The target was the sulfurtransferase TusA from Gammaproteobacteria.

Target sequence: MTSQSDKQLVVEIIDATGLKCPEPVMLLRNALRQVEGGTCLKLLATDPSTVRDVPTMCRFMHHQLVSQKEADGRYEFVVSARTLSPQD

Starting nanobody, numbered sequentially along the chain: QWQLVESGGGLVQAGGSLRLSCTASGRTLSDYATGWYRQTAGNEREWVAFISAKGYTFYADSVKGRFTISRDNAKNTVYLQMNSLKPEDTAVYYCARREGPFIRTGRGAYWGQGTPVTVSS

Predicted structure:
């Protein structure tokens, strides 16, 4: 258990560079299911479909898109896993 | 058998530079992503830099603009050029070949033995 209780610290970075739809979003979605709510993960991607697909997945699965950056065909997404615990 | 050998560590003054090497035996590094990590006593390994199999590079915020990762396929070697070194860069540096997608924790990676770097003020 390595979650960061009071900070949005990225605990893992997922390499999806070179992968195409739907693989980058699937990797991120699956990793988010393995962490505690509130845990932040970063996805690194090169497929431009991620610009639409990652925010859509976050909305559908109730994860929080914390940040999104784009430069020179590289995309970075920081996503906080949804909180399933009622005490939060 | 897979082996990764780091070299190039040593003692350097603050503001100085070092170039670390990570050479693989048996298999080609260009087929895999490679990461550099560092560890100080009593702490978990910290991710530093990453180069994907296709050559995309990424850096931890603490080293952006100072460190550069590169790959020489002819020599089956990944380099970490470390410029403007600070005492807080003191650590044992490890390279790791990446088979899985997880960069920061090094999960699914094969590790070298490490090369110590000391930056004196």

All structures and binding effects described here were computed, not measured.

## Candidate 1: positions 56 and 104

The starting nanobody, our first template, received Tyr56 to Phe in CDR2 and Arg104 to Thr in CDR3. Tyr56 had rested against target Thr17, Thr46 and Arg74. Arg104 had lain along target Val11, Glu12 and Ile13, hydrogen-bonding to Glu12 and the Val10 backbone.

Put simply, the pair was predicted to leave binding much as before, and the template stayed. Phe56 kept the tyrosine's neighbours, while Thr104 lost target Val10 and Val11 but bonded to the Ile13 backbone, perhaps an even trade.

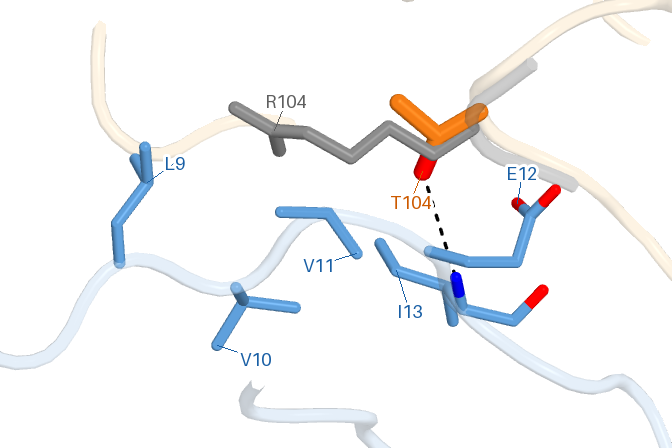
Arg104 to Thr, with the old side chain in gray, the new one in orange and target Leu9 through Ile13 in blue. In every panel, a dashed line is a polar contact in that particular model; only those that persist from model to model count as bonds in the text.

## Candidate 2: positions 57 and 107

Thr57 to Gln in CDR2 came with Arg107 to Gln in CDR3. Thr57 had hydrogen-bonded through its backbone to target Arg74, whereas Arg107 had no lasting target contact.

Computationally, this candidate bound comparably to the template and was set aside. Gln57 kept the bond, as one might expect of a main-chain interaction, and Gln107 found no steady partner either.

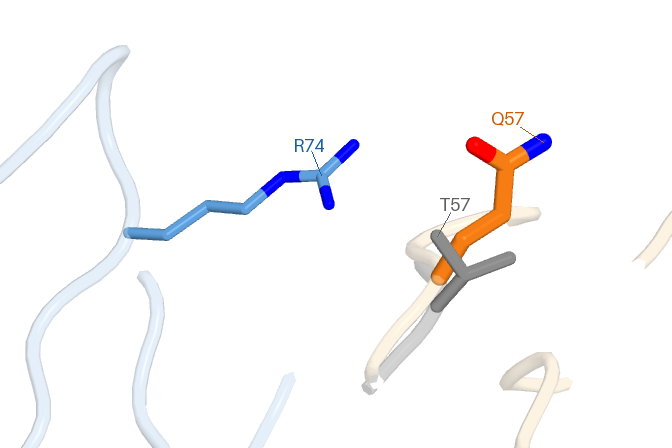
Thr57 to Gln beside target Arg74.

## Candidate 3: positions 54 and 56

Here CDR2 carried Lys54 to Glu and Tyr56 to Leu. Lys54 had leaned on target Gly18 and bonded to its backbone, and Tyr56 had covered target Thr17, Thr46 and Arg74.

With both introduced, what we saw was steady predicted binding, so the template stood. Glu54 only grazed target Gly18, and Leu56 only brushed Thr46 and Arg74. Either the weakened contacts were worth little, or the mutations offset each other.

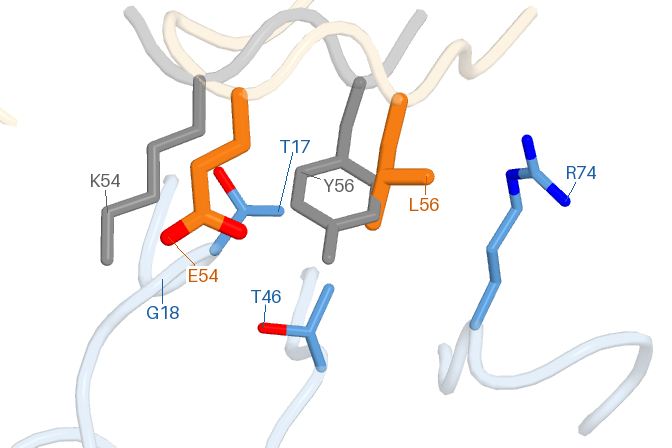
Lys54 to Glu and Tyr56 to Leu near target Thr17, Gly18, Thr46 and Arg74.

## Candidate 4: positions 54 and 58

Lys54 to Glu was now paired with Phe58 to Tyr, also in CDR2. The lysine had engaged target Gly18, and the phenylalanine had sat against target Thr17, Leu44 and Arg74.

For this pair the predicted binding verdict was favorable, and both mutations entered the template. Glu54 just skimmed target Thr17 and Gly18, Tyr58 stayed on Thr17 and Leu44, and binder Pro101 picked up target Ile14. These contacts did not readily explain the gain, and this comparison could credit neither mutation alone.

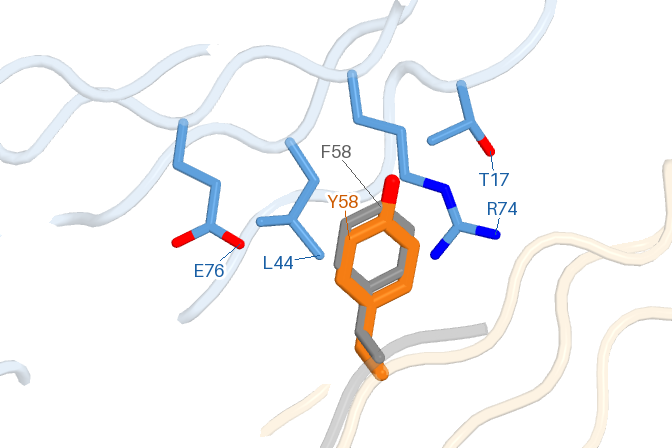
Phe58 to Tyr among target Thr17, Leu44, Arg74 and Glu76.

## Candidate 5: position 102

Phe102 to Leu replaced a CDR3 ring that had lain against target Glu12 and Ile14.

Per the model, the mutation probably did not alter affinity, and it was not kept. Leu102 still met target Glu12, although both it and binder Pro101 lost target Ile14. Neither the aromatic ring nor those contacts seemed essential.

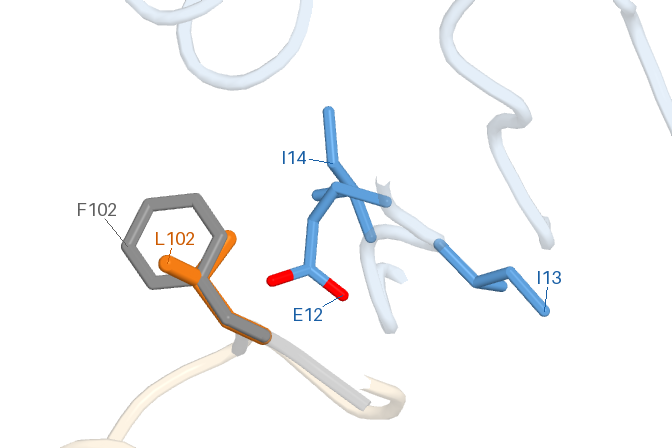
Phe102 to Leu beside target Glu12, Ile13 and Ile14.

## Candidate 6: position 101

Pro101 to Val changed a CDR3 residue that had touched target Ile14 and shared a main-chain hydrogen bond with target Asp15.

From what the model said, valine likely diminished binding, so proline stayed. Val101 made the same contacts, which left the loss unexplained at the interface. Proline restricts its own backbone and may have held the loop in a shape suited to the target.

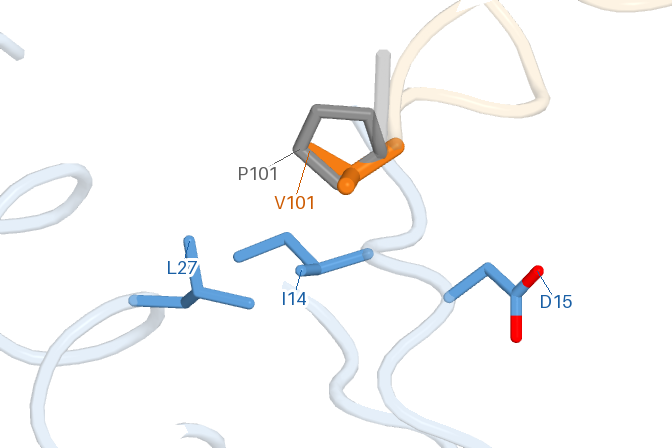
Pro101 to Val with target Ile14, Asp15 and Leu27.

## Candidate 7: positions 58 and 104

Tyr58 to Phe was combined with Arg104 to Tyr. Tyr58 had contacted target Thr17 and Leu44. Arg104 had run along target Glu12 and Ile13, bonding to Glu12 and the Val10 backbone.

Put simply, this nanobody was predicted to stick less tightly, and it was dropped. Phe58 added contact with target Arg74 and Glu76, and Tyr104 spread over target Val10 through Ile13. However, the bond to Val10 disappeared, and binder Pro101 left target Ile14. The broader packing may not have repaid the loss of polar interactions, though either mutation could have been responsible.

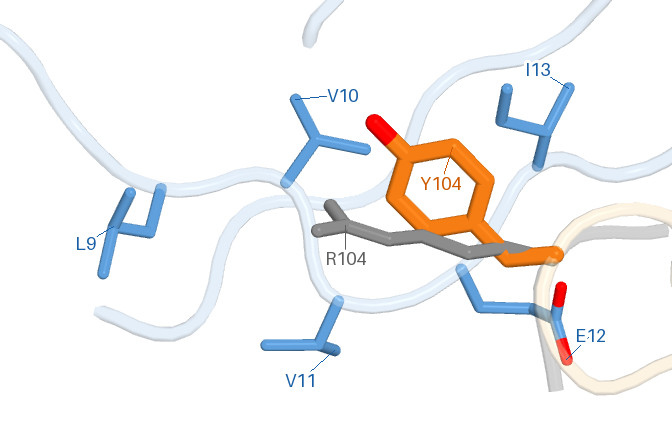
Arg104 to Tyr along target Leu9 through Ile13.

## Candidate 8: position 102

Phe102 to Val put a short, branched side chain where the ring had met target Glu12 and Ile14.

Computationally, this candidate bound far less favorably than the template and was discarded. No reliable pose emerged, so its contacts could not be read. Since leucine had been tolerated, valine may have been too short, or its branching next to the backbone may have disturbed the loop.

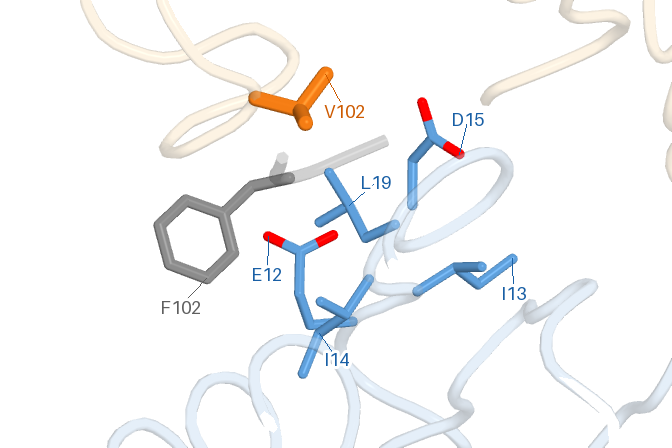
Phe102 to Val, laid onto the template's pose, near target Glu12 through Asp15 and Leu19.

## Candidate 9: position 56

Tyr56 to Leu was tried alone on the template carrying Glu54 and Tyr58, where Tyr56 had touched target Thr17 and Thr46.

Once leucine was introduced, we saw tighter predicted binding, and it joined the template. Leu56 settled against target Thr17 and Arg74. This design differed from the neutral candidate 3 only in having Tyr58, which suggested that the tyrosine helped, possibly by changing how the nearby leucine fitted.

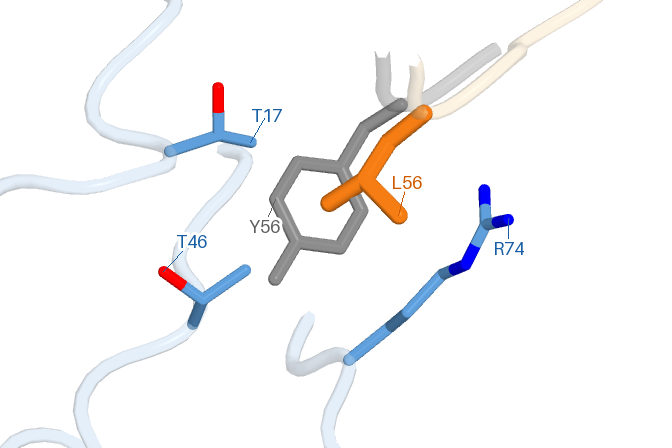
Tyr56 to Leu among target Thr17, Thr46 and Arg74.

## Candidate 10: position 103

Ile103 to Leu altered a CDR3 residue whose backbone had bonded to target Glu12 and the Ile13 main chain, and which had nestled against Ile13 and Asp15.

Here the predicted binding verdict was strongly unfavorable, and isoleucine remained. Leu103 preserved the hydrogen bonds and the contact with target Ile13 but lost Asp15. Isoleucine's beta branch favors an extended backbone, so it may have both filled this site and supported pairing with the target strand.

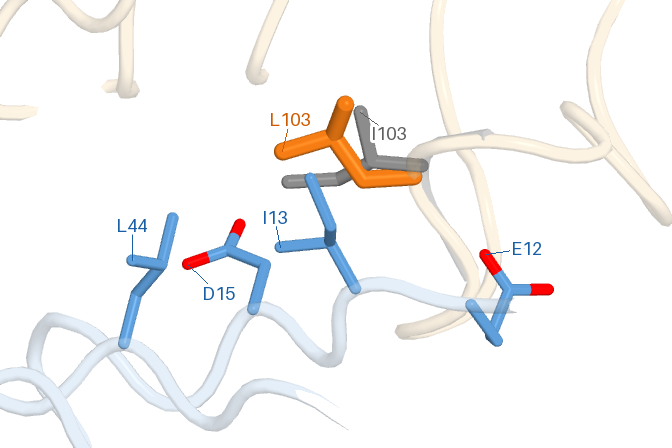
Ile103 to Leu with target Glu12, Ile13, Asp15 and Leu44.

## Candidate 11: position 56

Leu56 to Phe returned a ring to the CDR2 site where leucine had contacted target Thr17 and Arg74.

Per the model, this probably lowered affinity, so the template kept leucine. Phe56 retained both neighbours and added target Thr46, so lost contact was no explanation. With binder Tyr58 alongside, the site seemed to suit a smaller aliphatic group better than either aromatic residue tried.

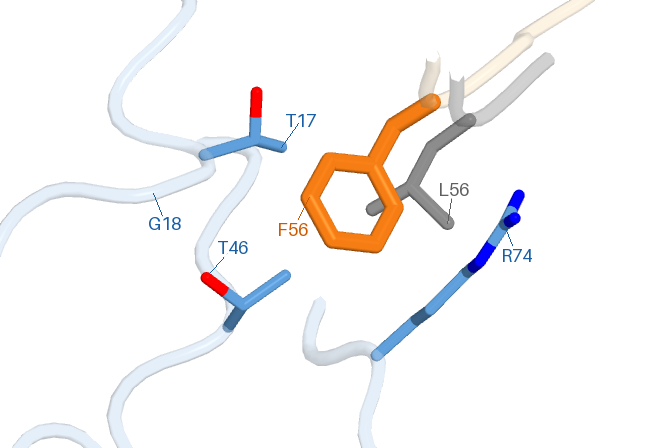
Leu56 to Phe near target Thr17, Gly18, Thr46 and Arg74.

## Candidate 12: position 50

Phe50 to Leu trimmed a CDR2 side chain that had rested on target Asp15.

By the model's account, the mutation likely had no real effect on binding, and it was not carried forward. Leu50 scarcely reached target Asp15, suggesting that the ring's contact with this charged residue had contributed little.

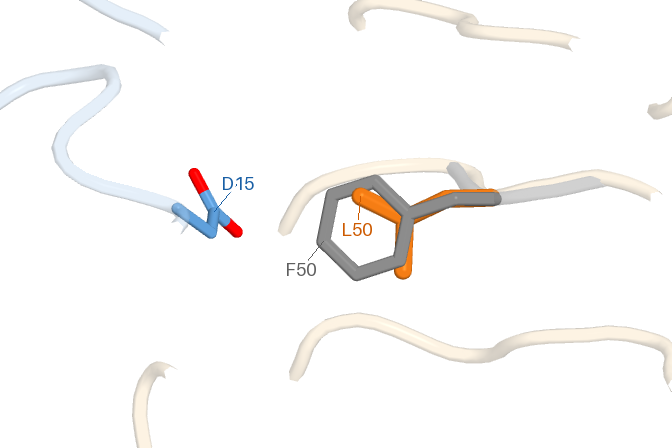
Phe50 to Leu beside target Asp15.

## Candidate 13: position 98

Arg98 to Leu exchanged a charged side chain for a hydrophobic one near the start of CDR3. The arginine had made no persistent contact with the target.

Put simply, leucine was predicted to make the nanobody stick far more tightly, and this became the template. Leu98 had no steady target contact either, but binder Ile103 gained target Leu44 while binder Phe102 lost target Ile14. The effect was presumably indirect, perhaps through the shape of CDR3, and these small shifts did not account for its size.

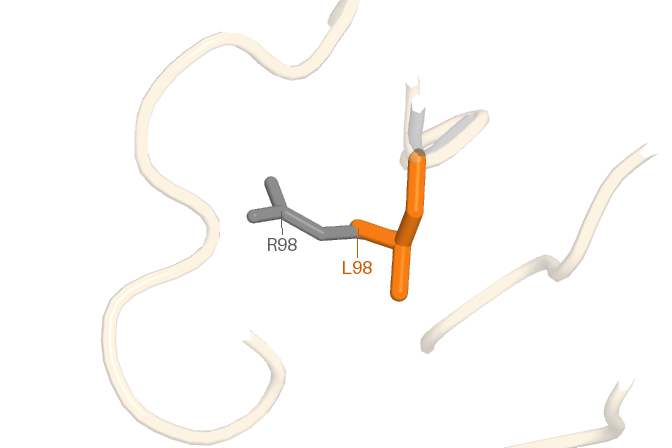
Arg98 to Leu, with no target residue close enough to draw.

## Candidate 14: position 101

Pro101 to Val was repeated on the updated template, where proline had touched target Leu27 and bonded to the Asp15 main chain.

Computationally, the valine variant bound less favorably than the template and was not retained. Val101 held those interactions and added target Ile14. A loss in both backgrounds strengthened the inference that proline mattered for its backbone constraint.

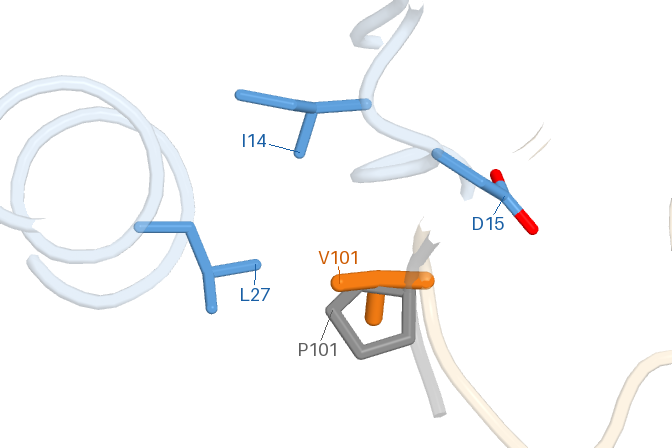
Pro101 to Val among target Ile14, Asp15 and Leu27.

## Candidate 15: positions 103 and 105

CDR3 received Ile103 to Tyr and Thr105 to Tyr together. Ile103 had bonded to target Glu12 and Ile13 while contacting Ile13, Asp15 and Leu44. Thr105 had sat against target Glu12, bonding to it through backbone and side chain.

With both tyrosines in, we saw much looser predicted binding, and the template was unchanged. The pose shifted, leaving Tyr103 just brushing target Leu27 and Tyr105 against target Ile14, Ala31 and Gln34. Binder framework residues Glu46 and Trp47 picked up target Leu9 and Val10, respectively, but binder Leu56 lost Thr17 and binder Pro101 lost Asp15 and Leu27. The added bulk probably could not fit along the target strand, though the two mutations were not separated.

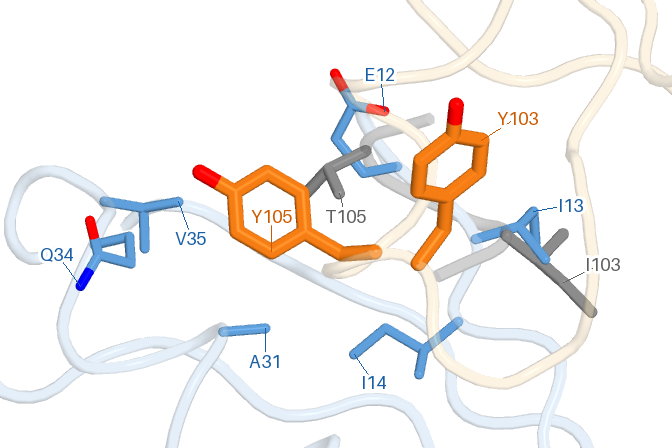
Ile103 to Tyr and Thr105 to Tyr, with the old binder laid onto the new pose, near target Glu12 through Ile14, Ala31, Gln34 and Val35.

## Candidate 16: position 105

Thr105 to Ser removed a methyl group from a residue that had both touched and hydrogen-bonded to target Glu12.

Looking at serine, the predicted binding verdict was neutral, and threonine stayed. Ser105 gave up the packing but kept the hydrogen bonds, so the methyl appeared dispensable.

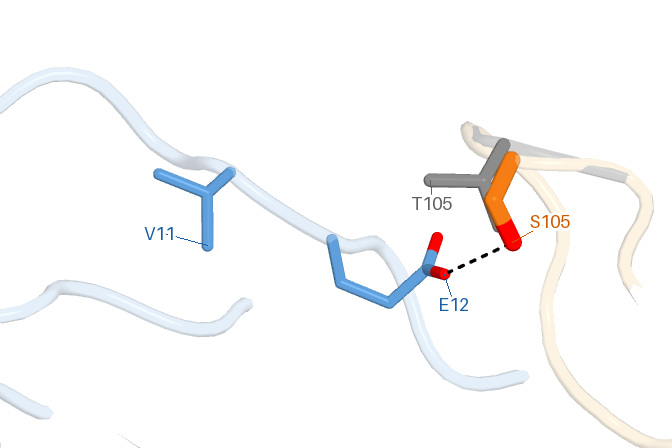
Thr105 to Ser beside target Val11 and Glu12.

## The resulting nanobody

The best design was candidate 13, carrying Lys54 to Glu, Tyr56 to Leu, Phe58 to Tyr and Arg98 to Leu. It was predicted to bind far better than the start, with a confidently modelled interface.

Final sequence: QWQLVESGGGLVQAGGSLRLSCTASGRTLSDYATGWYRQTAGNEREWVAFISAEGLTYYADSVKGRFTISRDNAKNTVYLQMNSLKPEDTAVYYCARLEGPFIRTGRGAYWGQGTPVTVSS

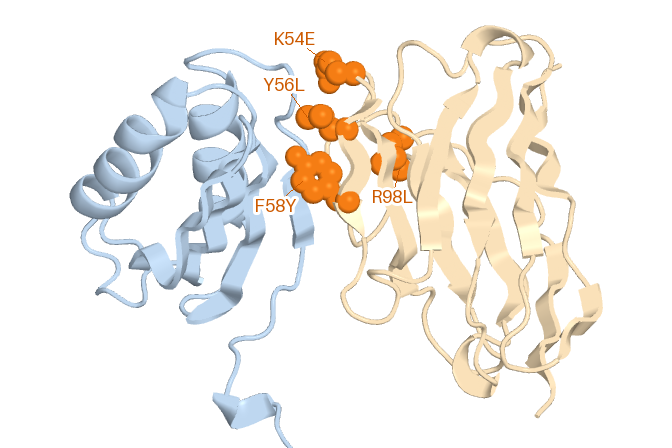
The whole final complex, with the target in pale blue, the binder in pale orange and the side chains that differ from the start as orange spheres.

## What TusA asked of a binder

The predictions favored binder residues 101 to 105 lying along target Val10 to Asp15, held largely by backbone hydrogen bonds. They preferred proline at 101 and, strongly, isoleucine at 103. Position 102 accepted phenylalanine or leucine, and 105 accepted either small hydroxyl residue facing target Glu12. Arginine at 104 reached the target backbone, though threonine was tolerated in a double mutant. Outside the contact surface, leucine was much preferred to arginine at binder position 98.

In CDR2, the predictions favored Leu56 together with Tyr58 over target Thr17, Leu44 and Arg74. Binder positions 50 and 57 seemed permissive, while Glu54 was never tested alone and framework Trp47, against target Ile13, was never varied.

The binder changes to avoid, by these predictions, were valine at 101 or 102, leucine at 103, paired tyrosines at 103 and 105, Phe58 combined with Tyr104, and an aromatic residue at 56 next to Tyr58.